The target is a bacterial APCDD1 domain-containing protein.

Target sequence: MDKKGLFSEEIKKEALGEWKSIAVEVRPSAFKNPDGSLKPFYLTREFTFLQDDGFQLEIINYADALGQIPLVKMLIKGSTEWEGDHPIAAGAQKVNFTADKAYEVTPLNEAFTGILNTLAKENFKTWETGHAQDFFKKTFVPFGLKEGDVFKEYDLIYLYNDMMFWGARNIDGRGFDTEENRPVNLQIPMVKK

Starting minibinder sequence: QVRALDKLKGVSFWDGFGQLYFLLSTPEFQAGDPDDTPEEKAIKKELAKDARKVMKVVEKVEQ

Modelled complex:
Amino acid sequence: MDKKGLFSEEIKKEALGEWKSIAVEVRPSAFKNPDGSLKPFYLTREFTFLQDDGFQLEIINYADALGQIPLVKMLIKGSTEWEGDHPIAAGAQKVNFTADKAYEVTPLNEAFTGILNTLAKENFKTWETGHAQDFFKKTFVPFGLKEGDVFKEYDLIYLYNDMMFWGARNIDGRGFDTEENRPVNLQIPMVKK
Amino acid sequence: QVRALDKLKGVSFWDGFGQLYFLLSTPEFQAGDPDDTPEEKAIKKELAKDARKVMKVVEKVEQ
């Protein structure tokens, strides 16, 4: 029997369509406050599963937990890979996302625009607040990206009562960038748009 | 310089930009490298200035 099983096919069909965050997602960063706690960062997502195993994702990062001050927006397109059951819950699925079709970045804050104009000069136009630029497969040293590189995420999803729960970022601030770093807990859900 | 910027290597696509200004605000990044050229020092100064502006926005909202 394939590790993906029958649940994967049913869940894949039920996942099709557009989903949005129910609230601002709060995540632990890799950086500490003086008291040793991890500095939080904030985002919302709109995620679309497509019939051709594609996805579209819009992310907005915010300065604040209430989502009042947007900093930057990303529009990402790519491919999904379903890896079978995740042990967190019956029906939970391991799902990987590769940003192999598009990656656009729009700064939404003037100070953030300044950061990009300093760090993302080569192969970019002058950055303007509110104006998107293509980031796809471009070198960006702060992320360790070389020309031609794309991101890959290792995540999980759990569908229950028209809610789609996603993997929680690891409490020690590790990201989603390897199989070993795939989340083992759930965070707040998304709902159908 | 490059060493401080390398802290975000291996980042996933929704984690990097939301943490970038934290990296630029660290004492380690702002202290610089003894081997930095004048140009590298100026770049780091501008980045620290912009990161502080973002951090001030965060602090103001949290009041």
């Amino acid at each position: 029997m394939d590790k993906k099983g029958l649940f994967s096919e049913e869940i894949k069909k039920e996942a099709l369509g557009e989903w949005k965050s129910i609230a601002v997602e709060v995540r632990p960063s890799a950086f500490k406050n003086p008291d040793g706690s991890l500095k939080p960062f904030y985002l919302t997502r709109e995620f679309t599963f497509l019939q051709d195993d594609g996805f579209q994702l819009e992310i907005i990062n915010y300065a604040d937990a209430l989502g009042q001050i947007p900093l930057v927006k990303m529009l990402i397109k790519g491919s999904t890979e379903w890896e079978g059951d995740h042990p967190i819950a019956a029906g939970a699925q391991k799902v990987n996302f590769t940003a192999d079709k598009a990656y656009e970045v729009t700064p939404l804050n003037e100070a953030f625009t300044g950061i990009l104009n300093t760090l993302a000069k080569e192969n970019f136009k002058t950055w303007e607040t509110g104006h998107a630029q293509d980031f796809f497969k471009k070198t960006f040293v702060p992320f360790g990206l070389k020309e031609g590189d794309v991101f890959k995420e290792y995540d999980l999803i759990y569908l229950y009562n028209d809610m789609m729960f996603w993997g929680a970022r690891n409490i020690d601030g590790r990201g989603f960038d390897t199989e070993e770093n795939r989340p083992v807990n759930l965070q707040i859900p998304m709902v159908k748009k | 310089q490059v060493r401080a910027l390398d802290k975000l290597k291996g980042v996933s696509f929704w984690d990097g930009f939301g943490q970038l200004y934290f990296l630029l605000s660290t004492p380690e990044f702002q202290a610089g490298d003894p081997d930095d050229t004048p140009e590298e020092k100026a770049i780091k100064k501008e980045l620290a200035k912009d990161a502080r502006k973002v951090m001030k926005v965060v602090e103001k909202v949290e009041q």

Nothing here is measured; every structure and every effect on binding is a computed prediction.

## Step 1: L8V and K9L

In the binder's first helix, Leu8 rests on target Phe31 and Phe143, and Lys9 on target Gly144. Is the L8V/K9L variant a poorer binder than the starting design?

Prediction: No, it is about equivalent. Val8 has no lasting contact and Leu9 only grazes target Arg169, so the lost contacts seem to matter little here. The starting design remains the template, the best design so far, on which each step builds.

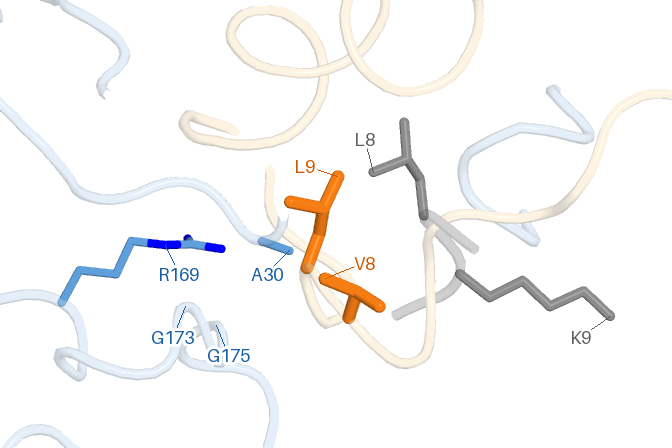
L8V and K9L, with old side chains in gray overlaid on the new pose, new ones in orange, and target Ala30, Arg169, Gly173 and Gly175 in blue. In every panel, a dashed line is a polar contact in that particular model; some don't hold up in repeat predictions, and the text doesn't count them.

## Step 2: F17Y and D50V

Binder Phe17, in helix 2, sits among target Met74, Tyr103, Val105 and several phenylalanines. Binder Asp50, in helix 4, meets target Gly114 and Ile115. What consequence do F17Y and D50V have for binding?

Prediction: Binding becomes weaker. Tyr17 gains target Val72 but loses Tyr103 and Phe140, while Val50 touches target Ala111 and Ile115. Burying a hydroxyl in an oily pocket may be costly, though either change could be responsible.

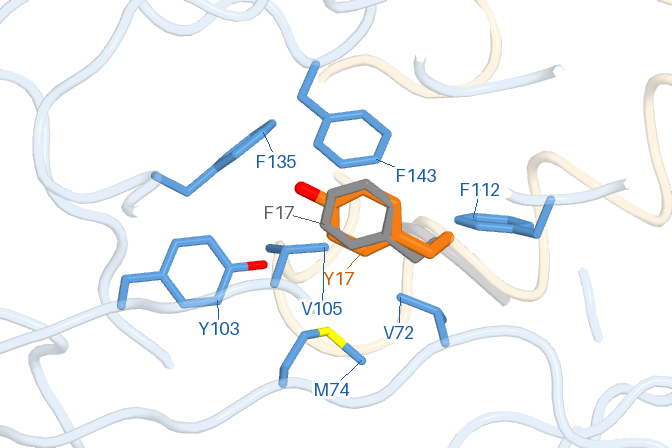
F17Y among target Val72, Met74, Tyr103, Phe112 and Phe143.

## Step 3: G10Y and W14A

Binder Gly10, ending helix 1, hardly reaches the target, while Trp14, in helix 2, lies against target Leu57, Ile59 and Glu153. Should I worry that G10Y and W14A might wreck binding?

Prediction: No, they should greatly enhance it, and this variant becomes the template. Tyr10 lies along target Gly173, Arg174, Gly175 and Asp177, and Ala14 keeps target Ile59. The gain may come from added contact, relief of crowding at position 14, or both.

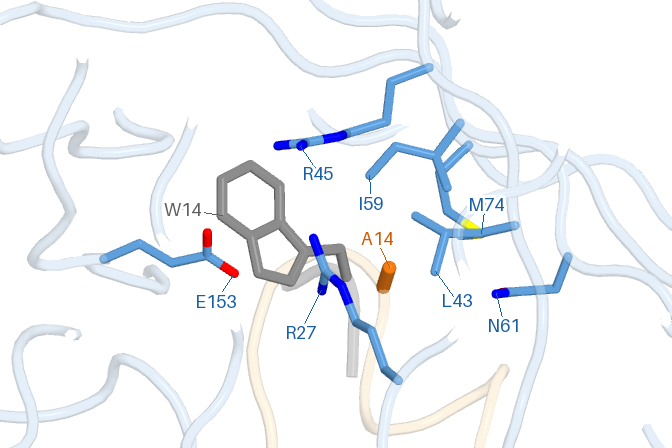
W14A beside target Arg27, Ile59, Asn61 and Glu153.

## Step 4: L5F and L47F

Binder Leu5, in helix 1, touches target Leu119 and Pro142. Binder Leu47, in helix 4, touches target Ile115, Thr118 and Leu119. Is the L5F/L47F variant a poorer binder than the template?

Prediction: Yes, a poorer binder. Both rings keep target Leu119, but contact with Pro142 and Thr118 disappears. Leucine may fit this helical surface better than a broad, rigid ring.

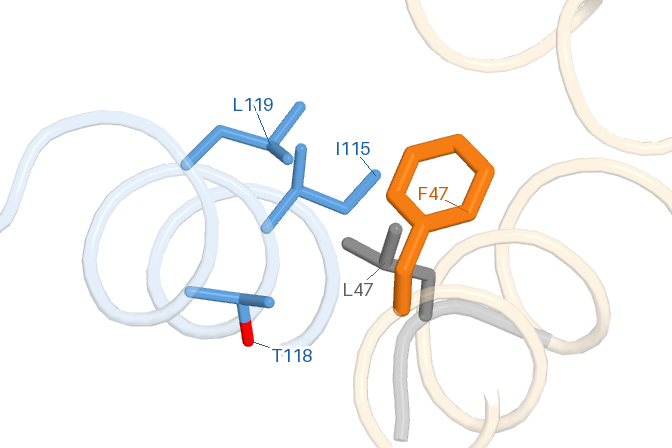
L47F against target Ile115, Thr118 and Leu119.

## Step 5: V54K and V58L

In binder helix 4, Val54 contacts target Leu71, and Val58 contacts target Ala63 and Ile69. What do V54K and V58L do to binding?

Prediction: Binding becomes much weaker. The variant cannot be placed reliably on the target, so its contacts are unknown. A charge and extra bulk plausibly suit this nonpolar patch poorly.

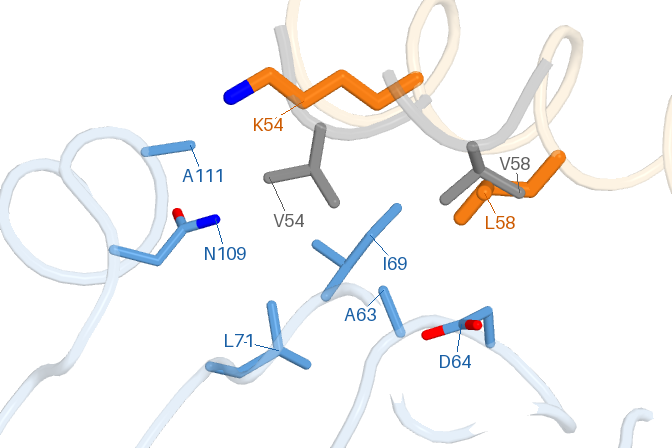
V54K and V58L with target Ala63, Ile69 and Leu71.

## Step 6: L23H and D50L

Binder Leu23, in helix 2, leans on target Phe31, and binder Asp50 on target Ala111, Gly114 and Ile115. Are L23H and D50L cause for concern?

Prediction: Yes, binding is expected to worsen. His23 keeps target Phe31, Leu50 loses target Ala111, and the backbone of binder Phe13 loses its hydrogen bond to target Tyr103. As in step 2, a greasy residue at position 50 accompanies a decline, although the more polar His23 could also contribute.

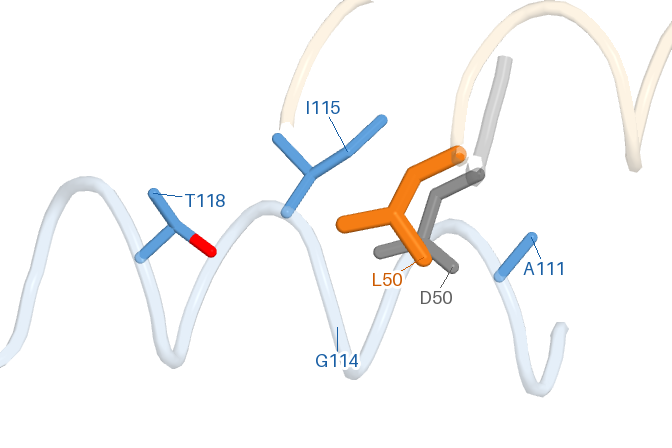
D50L beside target Ala111, Gly114, Ile115 and Thr118.

## Step 7: D15I, Q19M, Y21M and V57S

In binder helix 2, Asp15 forms salt bridges with target Arg27 and Arg169, Gln19 hydrogen-bonds to the backbone of target Ala30, and Tyr21 touches target Ala63 and Leu71. Binder Val57, in helix 4, meets target Ile69. Do D15I, Q19M, Y21M and V57S make a poorer binder than the template?

Prediction: Yes, they do. Ile15 and Met19 still touch target Phe41 but forfeit the salt bridges and hydrogen bond, a likely cost. Met21 reaches target Phe112 and Ile115, while Ser57 makes little contact.

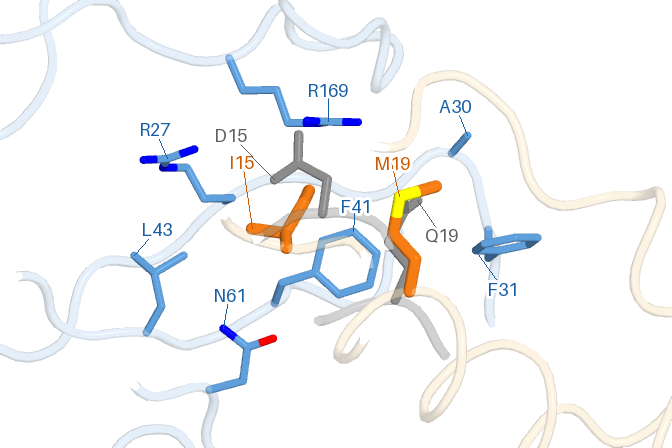
D15I and Q19M near target Arg27, Ala30, Phe41 and Arg169.

## Step 8: G18S and K53L

Binder Gly18, in helix 2, just brushes target Phe41 and Asn61. Binder Lys53, in helix 4, touches target Ala111. How do G18S and K53L affect binding?

Prediction: It becomes much weaker. Leu53 keeps target Ala111, while Ser18 presses on target Phe41 and binder Phe22 loses that ring. There may be no room for a side chain at position 18, but that change is not tested alone.

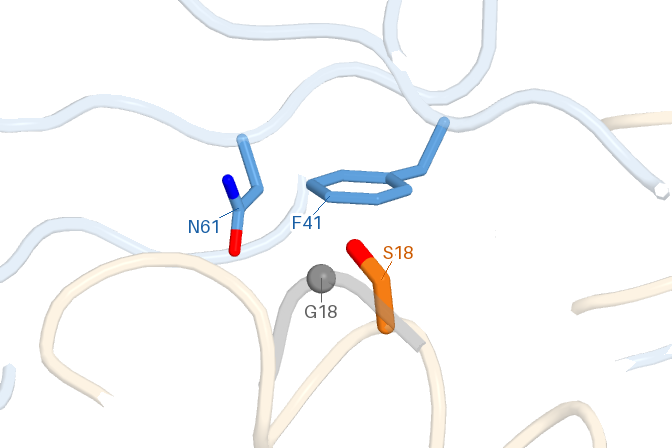
G18S beside target Phe41 and Asn61.

## Step 9: Y10H and S25W

Binder Tyr10 lies along the target loop around Arg174, and binder Ser25, ending helix 2, skims target Lys39. Should I fear for binding with Y10H and S25W?

Prediction: Yes, it is expected to worsen sharply. His10 gives up most of the tyrosine's contacts, Trp25 finds no steady partner, and binder Phe22 loses target Lys39. Either the lost packing or unhelpful bulk at position 25 could explain the drop.

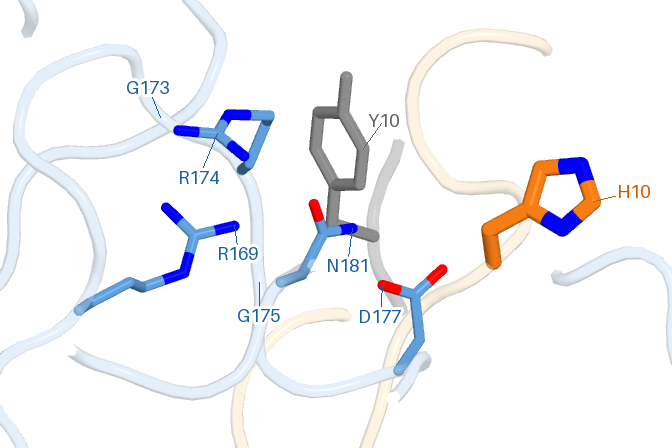
Y10H near target Gly173, Arg174, Gly175 and Asp177.

## Step 10: A14Y, D15E, G16E and L23Y

Along binder helix 2, Ala14 touches target Ile59, Asp15 pairs with the target arginines, Gly16 grazes target Met74, and Leu23 meets target Phe31. Is the A14Y/D15E/G16E/L23Y variant a poorer binder than the template?

Prediction: Yes, it is poorer. Tyr14 makes the contacts Trp14 once made, Glu16 adds little, and Tyr23 keeps target Phe31. Glu15 loses the salt bridges yet stays near the negative target Glu153, suggesting that side-chain length matters here as well as charge.

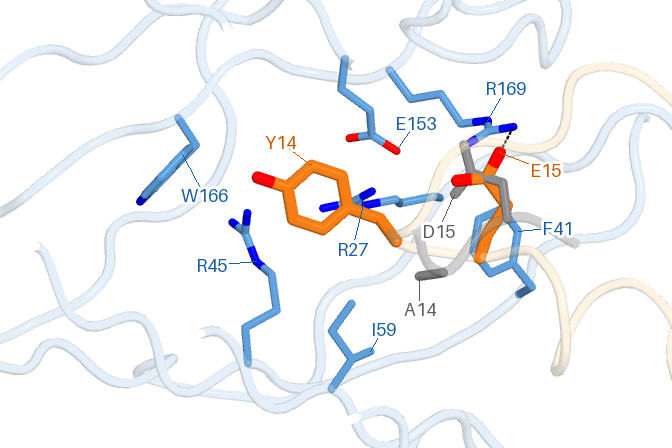
A14Y and D15E among target Arg27, Ile59, Glu153 and Arg169.

## Step 11: Y10N, F13P, Y21F and V57E

Binder Phe13, opening helix 2, fills a target pocket that includes Phe55, Ile76 and Phe97. Binder Tyr10 lies by target Arg174, binder Tyr21 by target Ala63 and Leu71, and binder Val57 by target Ile69. What consequence do Y10N, F13P, Y21F and V57E have?

Prediction: Binding becomes stronger, and this variant becomes the template. Pro13 rests on target Leu145 and Phe151 and keeps a backbone hydrogen bond to target Tyr103. Glu57 hydrogen-bonds to target Asn109, Phe21 retains the tyrosine's partners, and Asn10 makes little contact, so Tyr10 is not essential. The new bond may help, as may proline's fit at the start of a helix, but no single change can be credited.

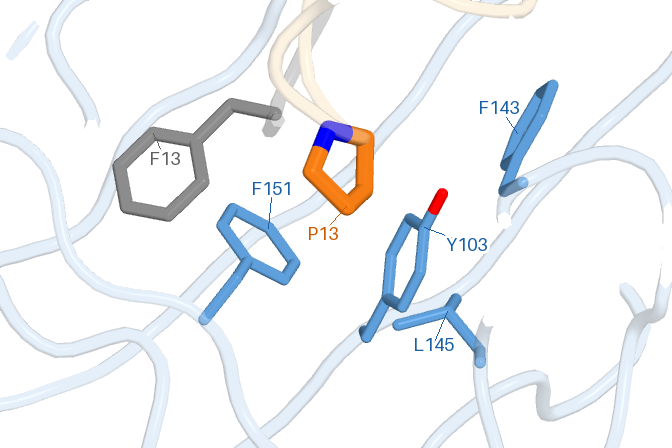
F13P, with the old binder overlaid on the new pose, beside target Tyr103, Phe143, Leu145 and Phe151.

## Step 12: K9I, P13I, E57Y and V61A

Binder Lys9 touches target Phe143 and Gly144, while Pro13 and Glu57 make the contacts just described. Binder Val61, in helix 4, meets target Gln68 and Ile69. Should I worry about K9I, P13I, E57Y and V61A?

Prediction: Yes, binding should worsen greatly. Ile9 makes only faint contact, Ala61 keeps the valine's partners, and Tyr57 trades the bond with target Asn109 for contact with Ile69. Ile13 re-enters part of the pocket that held Phe13, so filling it apparently cannot offset the losses.

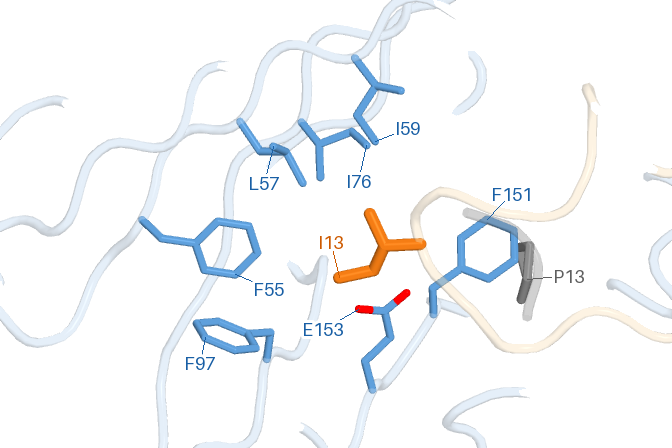
P13I, with the old binder overlaid on the new pose, among target Ile76, Phe97, Phe151 and Glu153.

## Step 13: S12F and A51I

Ser12, in a binder loop, hydrogen-bonds to target Glu153. Binder Ala51, in helix 4, scarcely reaches target Ile115. Is the S12F/A51I variant a poorer binder than the template?

Prediction: Yes, a poorer one. Phe12 spreads over target Phe151, Lys152, Glu153 and Gly175, and Ile51 meets target Ile115. The hydrogen bonds from binder positions 12 and 13 vanish, which may outweigh the added packing.

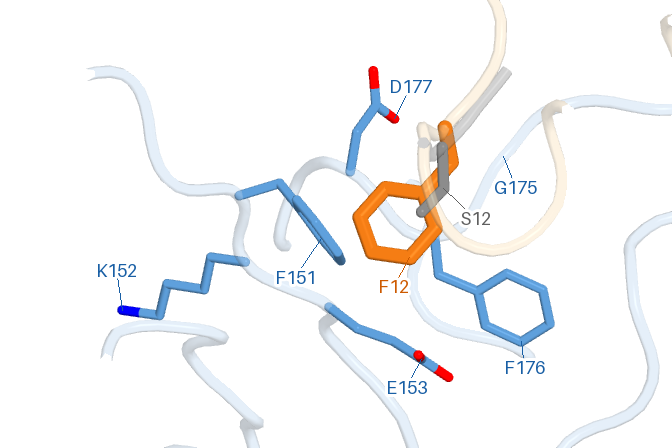
S12F against target Phe151, Lys152, Glu153 and Gly175.

## Step 14: L8F, V11Q, F21L and P27M

Binder Leu8 touches target Phe31 and Phe143, and the binder's loop residue Val11 hovers near target Gly173. Binder Phe21 meets target Ala63 and Leu71, and binder Pro27, in helix 3, meets target Pro34. What happens to binding with L8F, V11Q, F21L and P27M?

Prediction: It becomes much weaker. Phe8 keeps the leucine's partners, and Gln11 hydrogen-bonds to target Arg169 and Gly173. However, Leu21 loses target Leu71, Met27 finds no lasting contact, and binder Pro13 loses its bond to target Tyr103. Together these losses probably dominate.

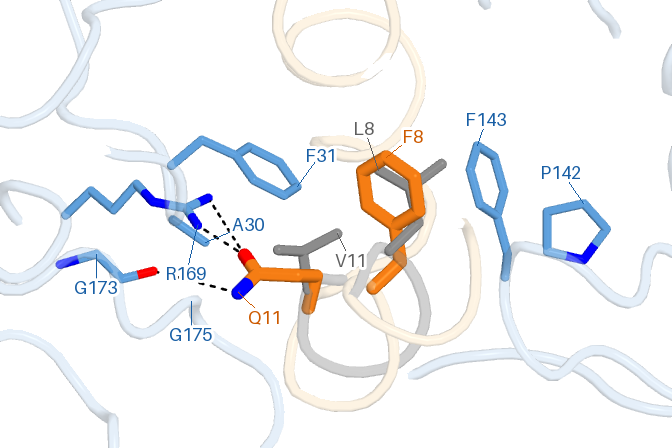
L8F and V11Q near target Phe31, Phe143, Arg169 and Gly173.

## Step 15: Q19S and S25F

Binder Gln19 touches target Ser29 and Phe41 and hydrogen-bonds to the target backbone at Ala30 and Gly173. Binder Ser25 skims target Lys39. Might Q19S and S25F wreck binding?

Prediction: Yes, it is expected to worsen greatly. The binder shifts on the target, Ser19 loses the hydrogen bonds, and Phe25 adds almost no contact. Serine is probably too short for position 19, though a large ring at position 25 also accompanies the steep drop in step 9.

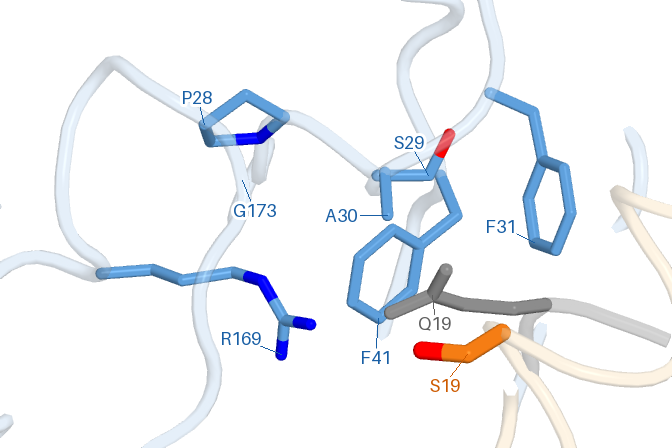
Q19S near target Ser29, Ala30, Phe41 and Gly173.

## Which design comes out best?

The step 11 template does, and it is predicted to bind far better than the start. Relative to the start, it carries G10N, F13P, W14A, Y21F and V57E.

Final sequence: QVRALDKLKNVSPADGFGQLFFLLSTPEFQAGDPDDTPEEKAIKKELAKDARKVMKEVEKVEQ

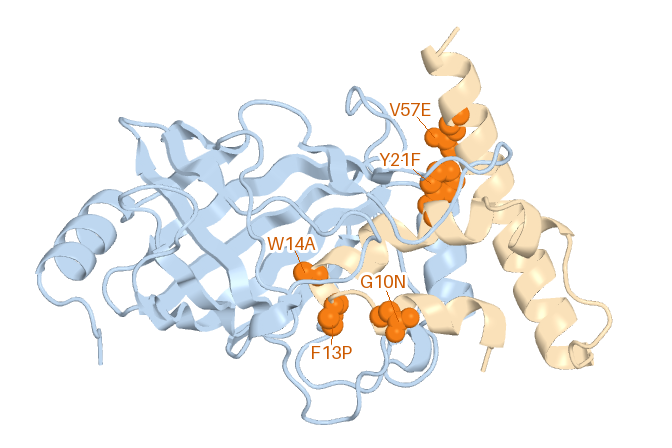
The final complex, with the target in pale blue, the binder in pale orange, and side chains that differ from the start as orange spheres.

## What does this target want from a binder?

Every step combines changes, so preferences at single positions are inferences. The predictions favor an interface carried largely by binder helices 2 and 4, with Phe17 in the target's oily pocket, a ring at position 21, leucines at 23 and 47, and valines at 54 and 58. From helix 1, Leu5 adds contact with target Leu119.

They also favor well-placed polar binder residues: Ser12 for target Glu153, Asp15 for target Arg27 and Arg169, Gln19 for the target backbone, and Glu57 for target Asn109. Helix 2 does best with the compact Pro13, Ala14 and Gly18.

In the binder, the predictions argue against large rings at positions 12, 14, 25 and 47, a hydroxyl at 17, greasy replacements for Asp50, lysine at 54, and trading hydrogen bonds or salt bridges for extra bulk.